# Designing a minibinder against an aminoacyl-tRNA hydrolase

The surface we study belongs to an aminoacyl-tRNA hydrolase from Trachymyrmex septentrionalis. It is largely helical, bordered by strands and loops, and mixes hydrophobic and charged side chains. All structures and outcomes here come from a structural model, so they are likely but unverified predictions.

Target: MYSKRKKKFRMIKKRVALDEYVFYSILNTDIPMELGVAASMITRGILCLYNKLVIDRIKNPYIVQWHSGEHIIVLRGYNHKHLKYLKNETKFVALGTHATYHRWYHNRIMLVLSVFGRKEEIENVFDRLSYLR

Starting binder, 93 residues: DDELELSDAERRARLRRLQSIFVKIVAQAFGFEDDDGPDPDLQSALQWMARSRGSSSSDQAFVKMFRSALDALLNGSLSSDDDDDDFDDDDDD

Predicted complex (target, then binder):
């Protein structure tokens, strides 16, 4: 009986601590980009993902909640393979993802991975990454 | 459900929102200003980014390119015409 009350109390505490929704942007640092180009690619990725989510009837309410703080976190990724790995890891816990590629000659390289979702559910995927700034 | 065509007022509101998101990215991610500082306008943020590329002669070309990308995003044409519209491919395994 005492343990049931503790479990219920912890669930109530979790619900009162409001869910925070965030955009993550993971930049491929193996590709040399001027700062303005990098910022443009990050913005493009987030806006593409935002637009997909805002028109989705199921996911739109989470975007509405995101507008209260509009939190964006930009992190450093190692290379194309690392970004692909992170995209696969976030597919099952994020509300949405979007990969922004650069195509040059015969190559297609992921420049930015954009991820949206509940911070508590996705932040552990990015635990070891450094902030861009 | 198919999304209906947006009214002009809704398109302008979405454009302002997208521009605000861009300004926040520049400010928060790249250190344009403090997180709690006043919102810089879109032109100031774009010019700051262009100067950070190290060439003042390309500032106007960069600003024009980025404004065109934002407009294309609003109209949906960027996702169909650019070589980064692979969100359907990304879901395929």
């Amino acid at each position: 009986m005492y343990s049931k009350r503790k479990k219920k109390f912890r669930m109530i505490k979790k619900r009162v601590a409001l869910d925070e929704y965030v955009f993550y942007s993971i930049l491929n640092t193996d590709i040399p980009m001027e700062l303005g180009v990098a910022a443009s690619m990050i913005t493009r990725g987030i806006l593409c993902l935002y637009n997909k989510l805002v028109i989705d009837r199921i996911k739109n309410p989470y975007i509405v909640q995101w507008h209260s703080g509009e939190h964006i976190i930009v992190l450093r990724g190692y290379n194309h393979k690392h970004l692909k790995y992170l995209k696969n890891e976030t597919k099952f816990v994020a509300l949405g993802t979007h990969a922004t590629y650069h195509r040059w000659y015969h190559n297609r390289i992921m420049l930015v991975l954009s991820v949206f979702g509940r911070k508590e559910e996705i932040e552990n995927v990015f635990d070891r990454l450094s902030y861009l700034r | 459900d198919d999304e209906l065509e947006l009214s002009d007022a809704e398109r302008r509101a979405r454009l302002r929102r997208l521009q605000s998101i861009f300004v926040k990215i520049v400010a928060q991610a790249f250190g344009f200003e403090d997180d709690d500082g006043p919102d810089p306008d879109l032109q100031s943020a774009l010019q700051w980014m262009a100067r950070s590329r190290g060439s003042s002669s390309s500032d106007q070309a960069f600003v024009k390119m980025f404004r065109s990308a934002l407009d294309a995003l609003l109209n949906g044409s960027l996702s169909s015409d650019d070589d980064d519209d692979d969100f359907d491919d990304d879901d395929d395994d």

Each trial mutates the current lead, the best binder so far. Mutations come in groups, so one alone can seldom be given credit or blame.

## Trial 1: Arg53Glu and Asp90Tyr

Arg53Glu reverses a charge in binder helix 2, and Asp90Tyr puts a ring in the acidic tail. The starting binder has no reliable placement, so neither old residue has known partners. Under these mutations, predicted affinity holds steady. The placement stays uncertain, and we keep the starting design.

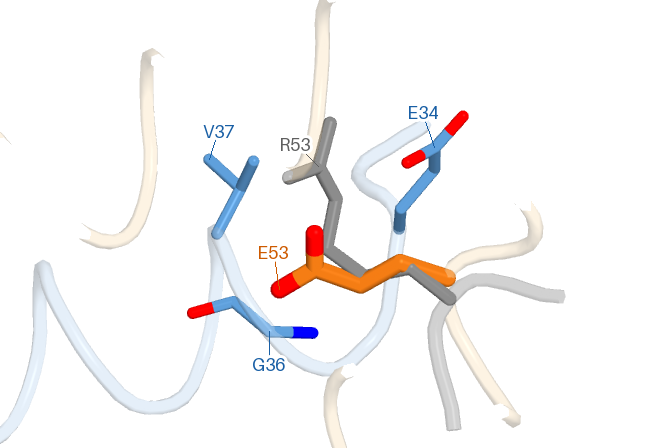
Arg53Glu near target Glu34, Gly36 and Val37, with the old side chain gray, the new one orange and target residues blue. Dashes in these pictures mark polar contacts in a single prediction; some don't hold up in repeat predictions, and the text doesn't count them.

## Trial 2: Asp86Gly and Asp91Leu

Asp86Gly and Asp91Leu remove tail charges whose partners are likewise unknown. In the model, they appear neutral. Trimming these charges does not settle the binder, and both mutations are dropped.

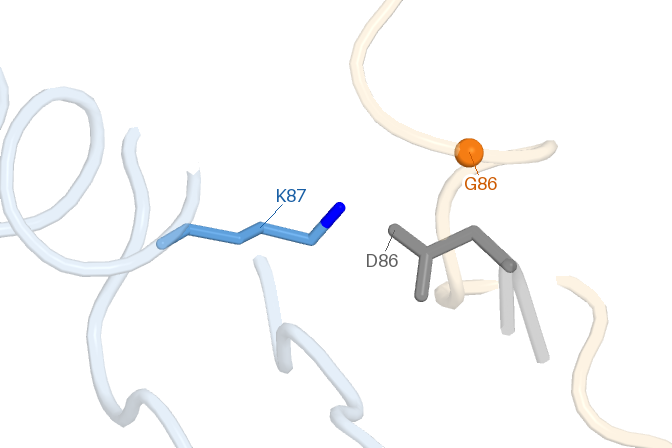
Asp86Gly near target Lys87.

## Trial 3: Leu6Tyr, Leu18Ala and Ala29Val

Leu6Tyr lies in the opening loop, and Leu18Ala and Ala29Val in helix 1, all without assignable contacts so far. They may render the binder more potent, by prediction, and give us a new lead.

A defined pose emerges. Ala18 rests on target Leu47, and Val29 fits against target Leu35, Ala39 and Leu132, while Tyr6 finds no lasting partner. Less bulk at one point and more at another probably let helix 1 lie along this hydrophobic surface.

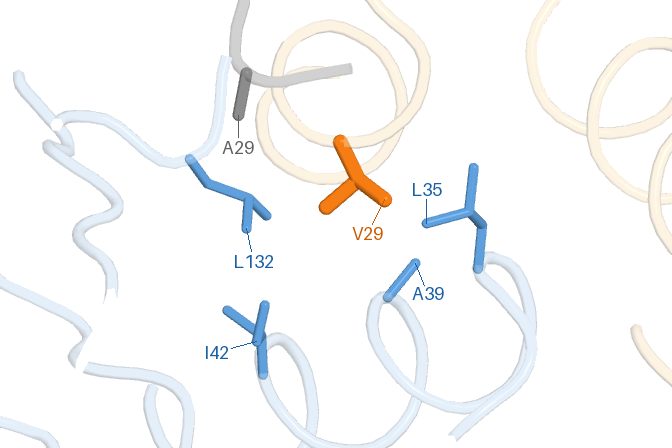
Ala29Val with target Leu35, Ala39, Ile42 and Leu132.

## Trial 4: Ser20Asp and Phe30Tyr

Ser20Asp replaces a hydrogen-bond partner of target Glu70, and Phe30Tyr alters a ring lying on target Leu35 and Gly36. The pair has a neutral predicted influence on binding and is set aside. Asp20 brings like charge near Glu70. Tyr30 keeps Leu35 and hydrogen-bonds to the Gly36 backbone, which binder Met49 no longer touches. Gains and losses may cancel.

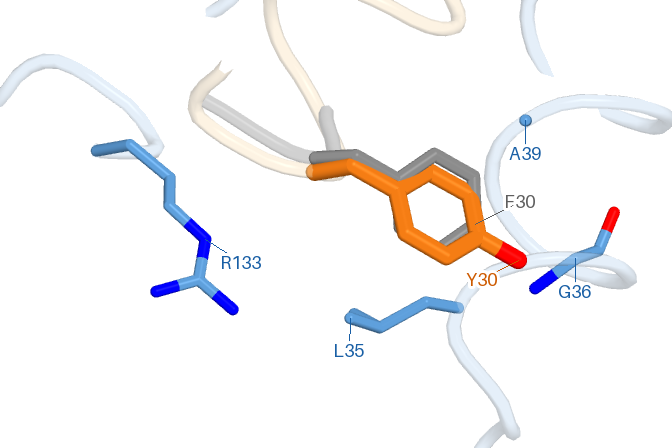
Phe30Tyr with target Leu35, Gly36 and Ala39.

## Trial 5: Ile25Phe and Phe30His

Ile25Phe enlarges a residue nestled among target Ala39, Ile42, Ile46 and Ile72. Phe30His makes the ring on target Leu35 and Gly36 more polar. The modelled interface is plausibly far less stable, so the lead stands. No dependable pose remains: Phe25 may overfill its space, and His30 may suit a greasy patch poorly.

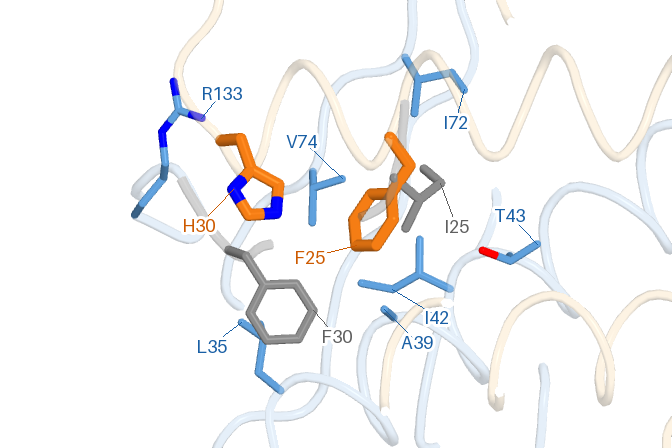
Ile25Phe and Phe30His with target Leu35, Ala39, Ile42 and Ile72.

## Trial 6: Glu33Asp, Asp84Ser and Asp88Val

Glu33Asp, Asp84Ser and Asp88Val all fall in loops. Glu33 grazes target Arg133, Asp84 grazes target Ala99, and Asp88 has no regular partner. Computed affinity stays about level, and the lead is retained. The new residues make no lasting contacts. Binder Arg14 and Asp93 lose polar links to target Asn51 and Lys81, apparently at little cost.

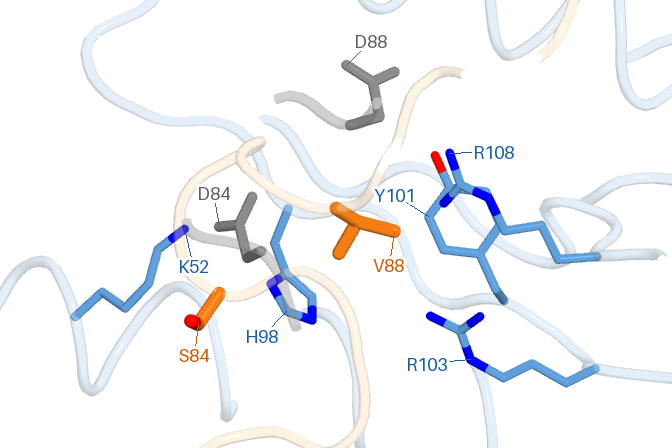
Asp84Ser and Asp88Val near target Lys52, His98 and Arg108.

## Trial 7: Ile21Tyr and Asp91Asn

Ile21Tyr changes a helix 1 residue set against target Ile46, Leu47 and Trp66, and Asp91Asn neutralizes a salt-bridge partner of target Lys84. In the model, they appear to compromise binding and are discarded. The pose becomes uncertain. Tyrosine may be too large and polar for this hydrophobic site, though the lost charge could also matter.

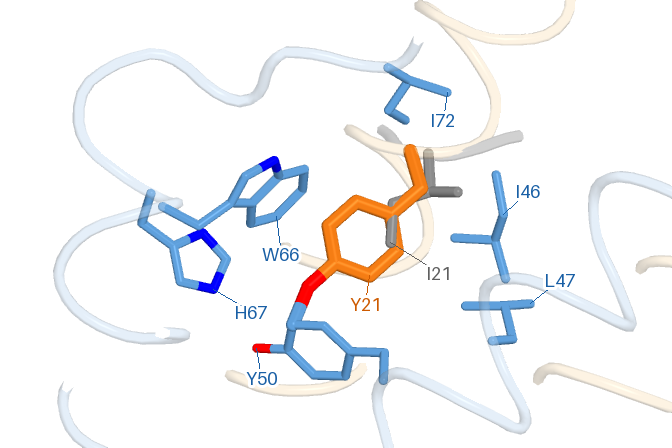
Ile21Tyr with target Ile46, Leu47 and Trp66.

## Trial 8: Ile25Val and Leu73Phe

Ile25Val trims the residue among target Ala39, Ile42, Ile46 and Ile72. Leu73Phe enlarges a helix 3 residue on target Leu47 and Asn51. The predictions suggest a more potent binder, which becomes the lead.

Val25 gives up only Ile46, while Phe73 adds target Tyr50. Helix 3 also gains contacts from Phe62, Met65 and Ala69 to target Ser40, Val37 and Arg44, respectively. The broader ring and smaller valine may together seat both helices better.

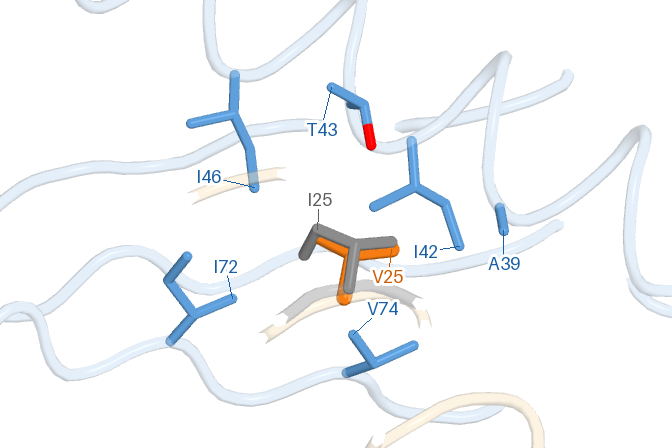
Ile25Val with target Ala39, Ile42, Ile46 and Ile72.

## Trial 9: Gly31Gln and Glu33Ala

Gly31Gln and Glu33Ala follow helix 1, where Gly31 brushes target Arg133 and Glu33 is unengaged. Their computed influence on binding is neutral, and neither is kept. Gln31 finds no partner, and Ala33 meets target Leu35. As the pose shifts, binder Lys24 pairs with target Glu70 but Val29 leaves target Leu132, perhaps an even trade.

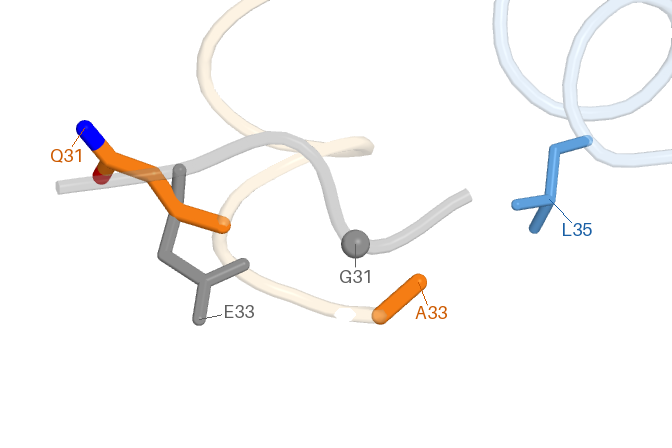
Glu33Ala and Gly31Gln near target Leu35.

## Trial 10: Phe73Leu, Asp83Ser and Asp85Pro

Phe73Leu removes the ring from target Leu47, Tyr50 and Asn51. Asp83Ser replaces a partner of target Lys52 and Ala99, and Asp85Pro an unengaged tail residue. The predicted interface is plausibly less stable, and the lead stays. In a shifted pose, Leu73 only skims Leu47 and Asn51, Ser83 is free, and Pro85 grazes target Arg103 and Arg108. Lost packing and lost charge pairing could both contribute.

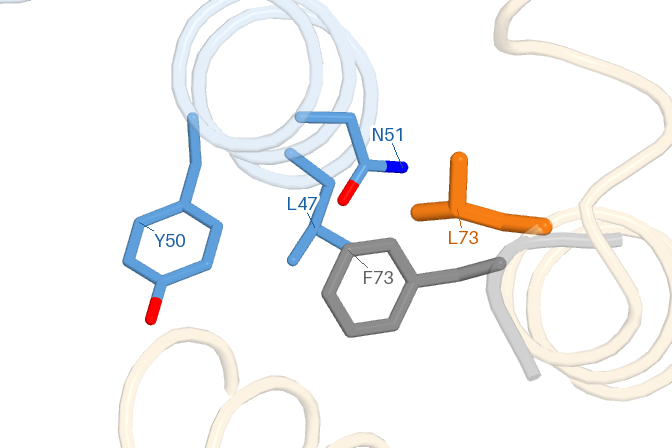
Phe73Leu with target Leu47, Tyr50 and Asn51.

## Trial 11: Glu33Pro and Phe73Leu

Glu33Pro stiffens a loop position with no partner, while Phe73Leu again takes the ring off target Leu47, Tyr50 and Asn51. Predicted affinity goes down, and both are rejected. Pro33 stays free, and the binder shifts so that Leu73 meets target Thr43 and Leu47. Since Asp83 is unchanged here, suspicion falls on the missing ring.

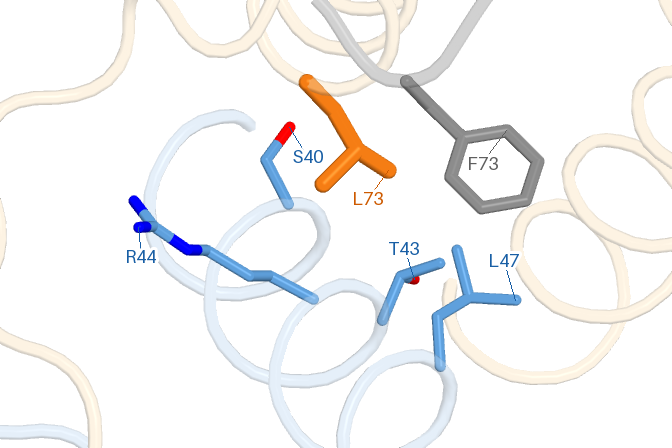
Phe73Leu with target Ser40, Thr43, Arg44 and Leu47.

## Trial 12: Ser20Tyr and Phe73Val

Ser20Tyr replaces the serine bonded to target Glu70, and Phe73Val shortens the residue on target Leu47, Tyr50 and Asn51. They appear to weaken modelled binding and are not adopted. Tyr20 leans on Glu70, which loses binder Arg17 and Lys24 as partners. Val73 makes no lasting contact, probably because it is too short.

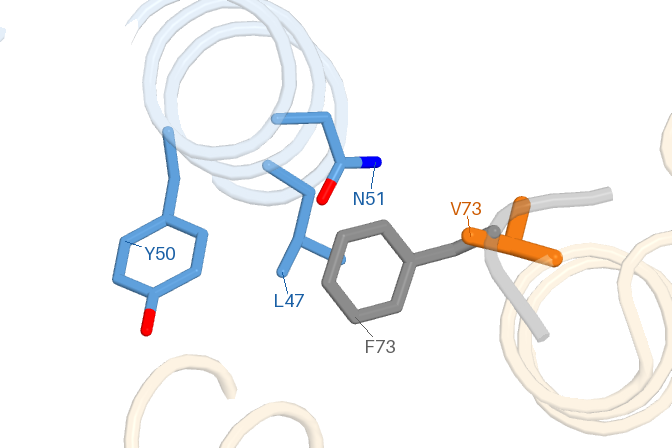
Phe73Val with target Leu47, Tyr50 and Asn51.

## Trial 13: Tyr6Arg, Glu33Tyr and Asp83Leu

Tyr6Arg changes a residue grazing target Asn51, Glu33Tyr a free one, and Asp83Leu the partner of target Lys52 and Ala99. The binder may be equally potent by prediction, so the lead is unchanged. Arg6 and Leu83 are unengaged. In a shifted pose, Tyr33 rests on target Arg133 and binder Lys24 bridges to target Glu70. Asp83's contacts thus seem dispensable, or at least replaceable.

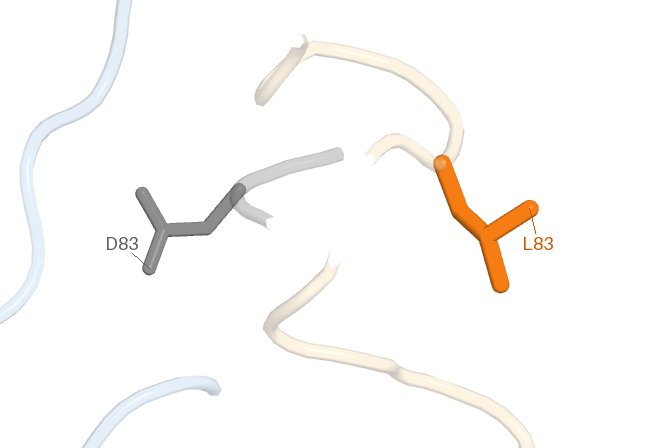
Asp83Leu, with no target residue near enough to draw.

## Trial 14: Arg53Lys, Met65Ile and Phe73Pro

Arg53Lys swaps an unengaged charge. Met65Ile alters a residue on target Val37, Ser40 and Met41, and Phe73Pro the ring on target Leu47, Tyr50 and Asn51. The set is predicted to disfavor binding and is dropped. The pose moves, with Lys53 on target Glu34, Ile65 on target Ser40 and Thr43, and Pro73 detached. Proline lacks the ring's reach and may also distort helix 3.

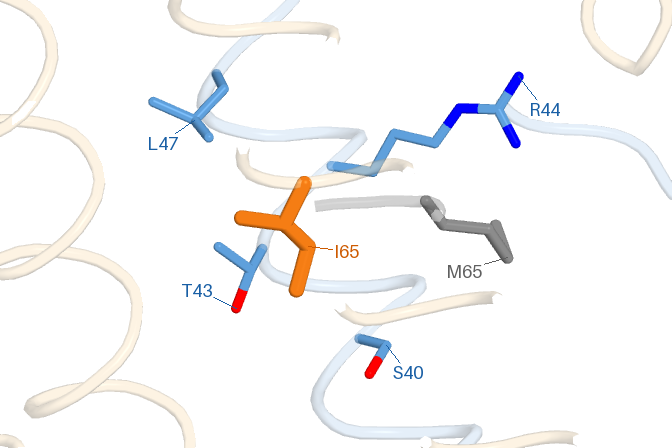
Met65Ile with target Ser40, Thr43, Arg44 and Leu47.

## Trial 15: Val25Ala and Asp88Tyr

Val25Ala shrinks the residue on target Ala39, Ile42 and Ile72, while Asp88Tyr changes a free tail position. The modelled interface is plausibly as stable as before, and we keep the lead. Tyr88 stays free and Ala25 loses Ile72, but binder Ile21 and Phe22 gain target Thr43 and Ala39. Neighbors seem able to compensate for a small residue here.

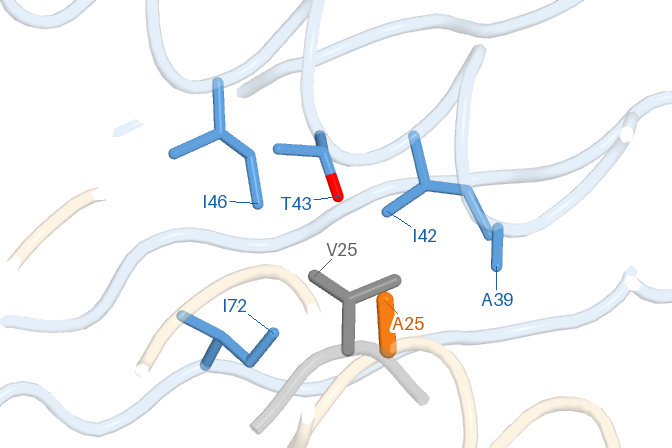
Val25Ala with target Ala39, Ile42 and Ile72.

## Trial 16: Asp35His and Ser58Ile

Asp35His and Ser58Ile lie in loops, where Asp35 has no partner and Ser58 brushes target Glu34. Under these mutations, predicted affinity goes up, and both are carried forward. His35 remains free, but Ile58 meets target Trp104. Binder Trp48 and Asp59 gain target Glu34, and Gln28 gains target Ile73, although helix 3 sheds some contacts. Covering the tryptophan with a hydrophobic side chain may help.

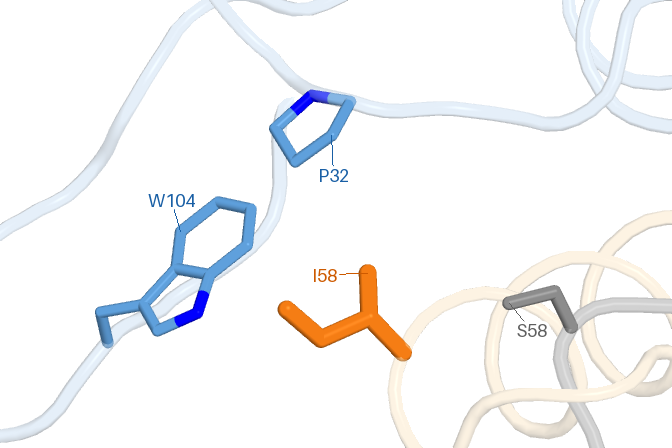
Ser58Ile with target Pro32 and Trp104.

## Trial 17: Phe62Ala, Asp90Glu and Asp91Asn

Phe62Ala removes a helix 3 ring that touches target Ile31, Met33, Val37, Met41, His102 and Leu111. Asp90Glu lengthens a free tail residue, and Asp91Asn changes one bonded to the backbone of target Arg108. In the model, they appear to boost binding, and this becomes the lead.

Ala62 sits on target Gly36 and hydrogen-bonds through its backbone to target Ser40, while Glu90 and Asn91 are free. Binder Met65 regains target Val37, and Leu78 reaches target Leu47. Alanine may let the helix approach more closely, outweighing the ring's packing. Asn91's presence here also points toward Ile21Tyr as the difficulty in trial 7.

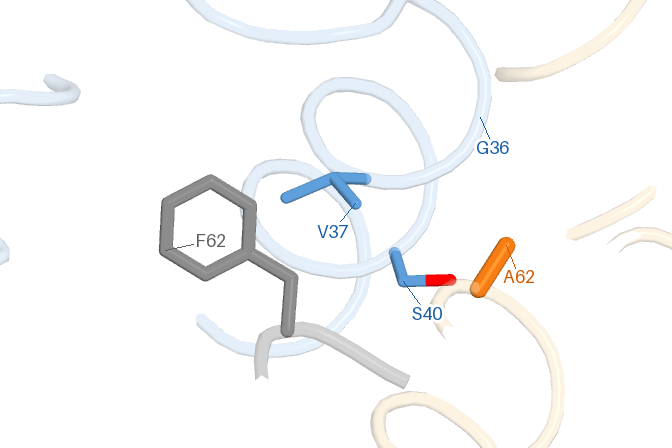
Phe62Ala with target Gly36, Val37 and Ser40.

## Trial 18: Ile21Pro, Ala69Asp and Ser80Pro

Ile21Pro replaces the residue on target Ile46, Trp66 and Ile72. Ala69Asp and Ser80Pro change those on target Arg44 and Lys52, respectively. The predictions suggest a far less potent binder, so the lead remains. The pose shifts, Pro21 keeps only Ile72, and Pro80 merely skims Lys52 and target His98. Asp69 gains a salt bridge to Arg44, but this probably cannot offset lost packing and a proline within helix 1.

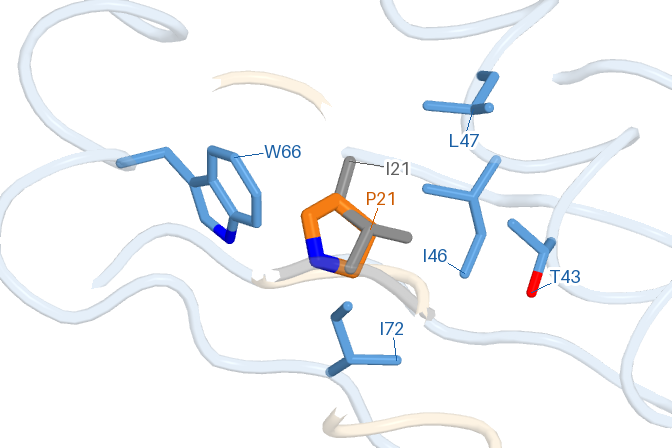
Ile21Pro with target Ile46, Trp66 and Ile72.

## Trial 19: Phe22Ala and Ala62Val

Phe22Ala takes a ring off target Thr43, and Ala62Val enlarges the residue beside target Gly36 and Ser40. They disfavor computed binding and are not kept. Ala22 hardly reaches Thr43. Val62 touches Gly36 and target Val37 but loses the Ser40 hydrogen bond. Either lost packing at 22 or crowding at 62 could be responsible.

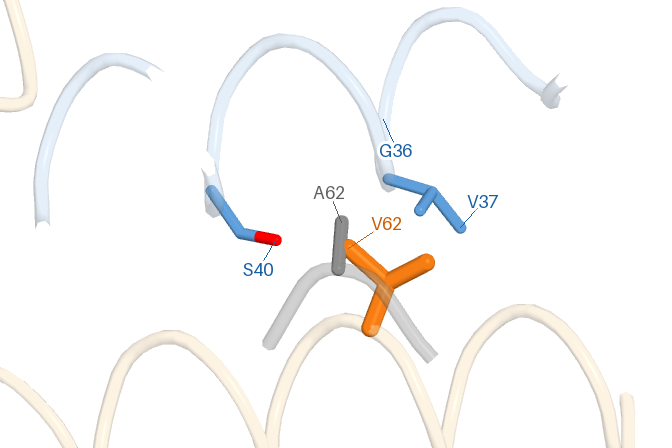
Ala62Val with target Gly36, Val37 and Ser40.

## The final design

The best design is the lead from trial 17, combining the mutations of trials 3, 8, 16 and 17. It has a confidently modelled interface and is predicted to bind far better than the start.

Final binder: DDELEYSDAERRARLRRAQSIFVKVVAQVFGFEDHDGPDPDLQSALQWMARSRGSSSIDQAAVKMFRSALDAFLNGSLSSDDDDDDFDDENDD

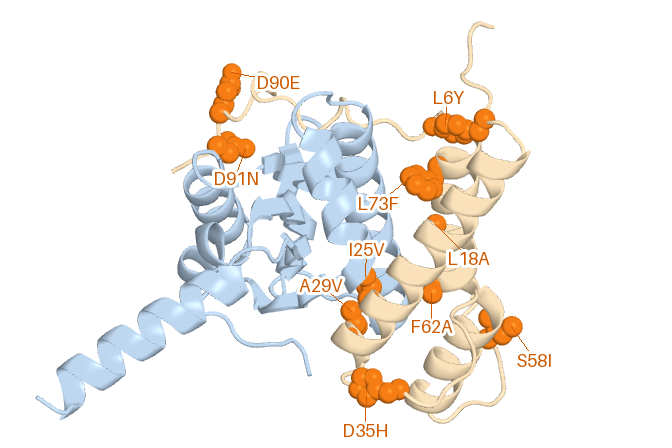
The final complex, with the target pale blue, the binder pale orange and side chains that differ from the start as orange spheres.

## What this target wants from a binder

The predictions favor hydrophobic side chains of well-matched size. On binder helix 1, these are Ala18 against target Leu47, Ile21 against target Ile46, Trp66 and Ile72, valine or alanine at 25, and Val29 against target Leu35, Ala39 and Leu132. Rings at binder positions 22 and 30 cover target Thr43 and Leu35.

On helix 3, the predictions favor little bulk at 62, beside target Gly36 and Ser40, and phenylalanine at 73, across target Leu47, Tyr50 and Asn51. Every set that replaces Phe73 fares worse.

Polar contacts line the rim. Binder Arg17 and Ser20 engage target Glu70, and tail aspartates pair with target Lys52, Lys84 and Lys87, although the tail tolerates many changes.

The predictions argue against large rings at binder positions 21 and 25, smaller residues at 73, and proline within the contacting helices. Each of these cautions is an inference from mutations made in groups.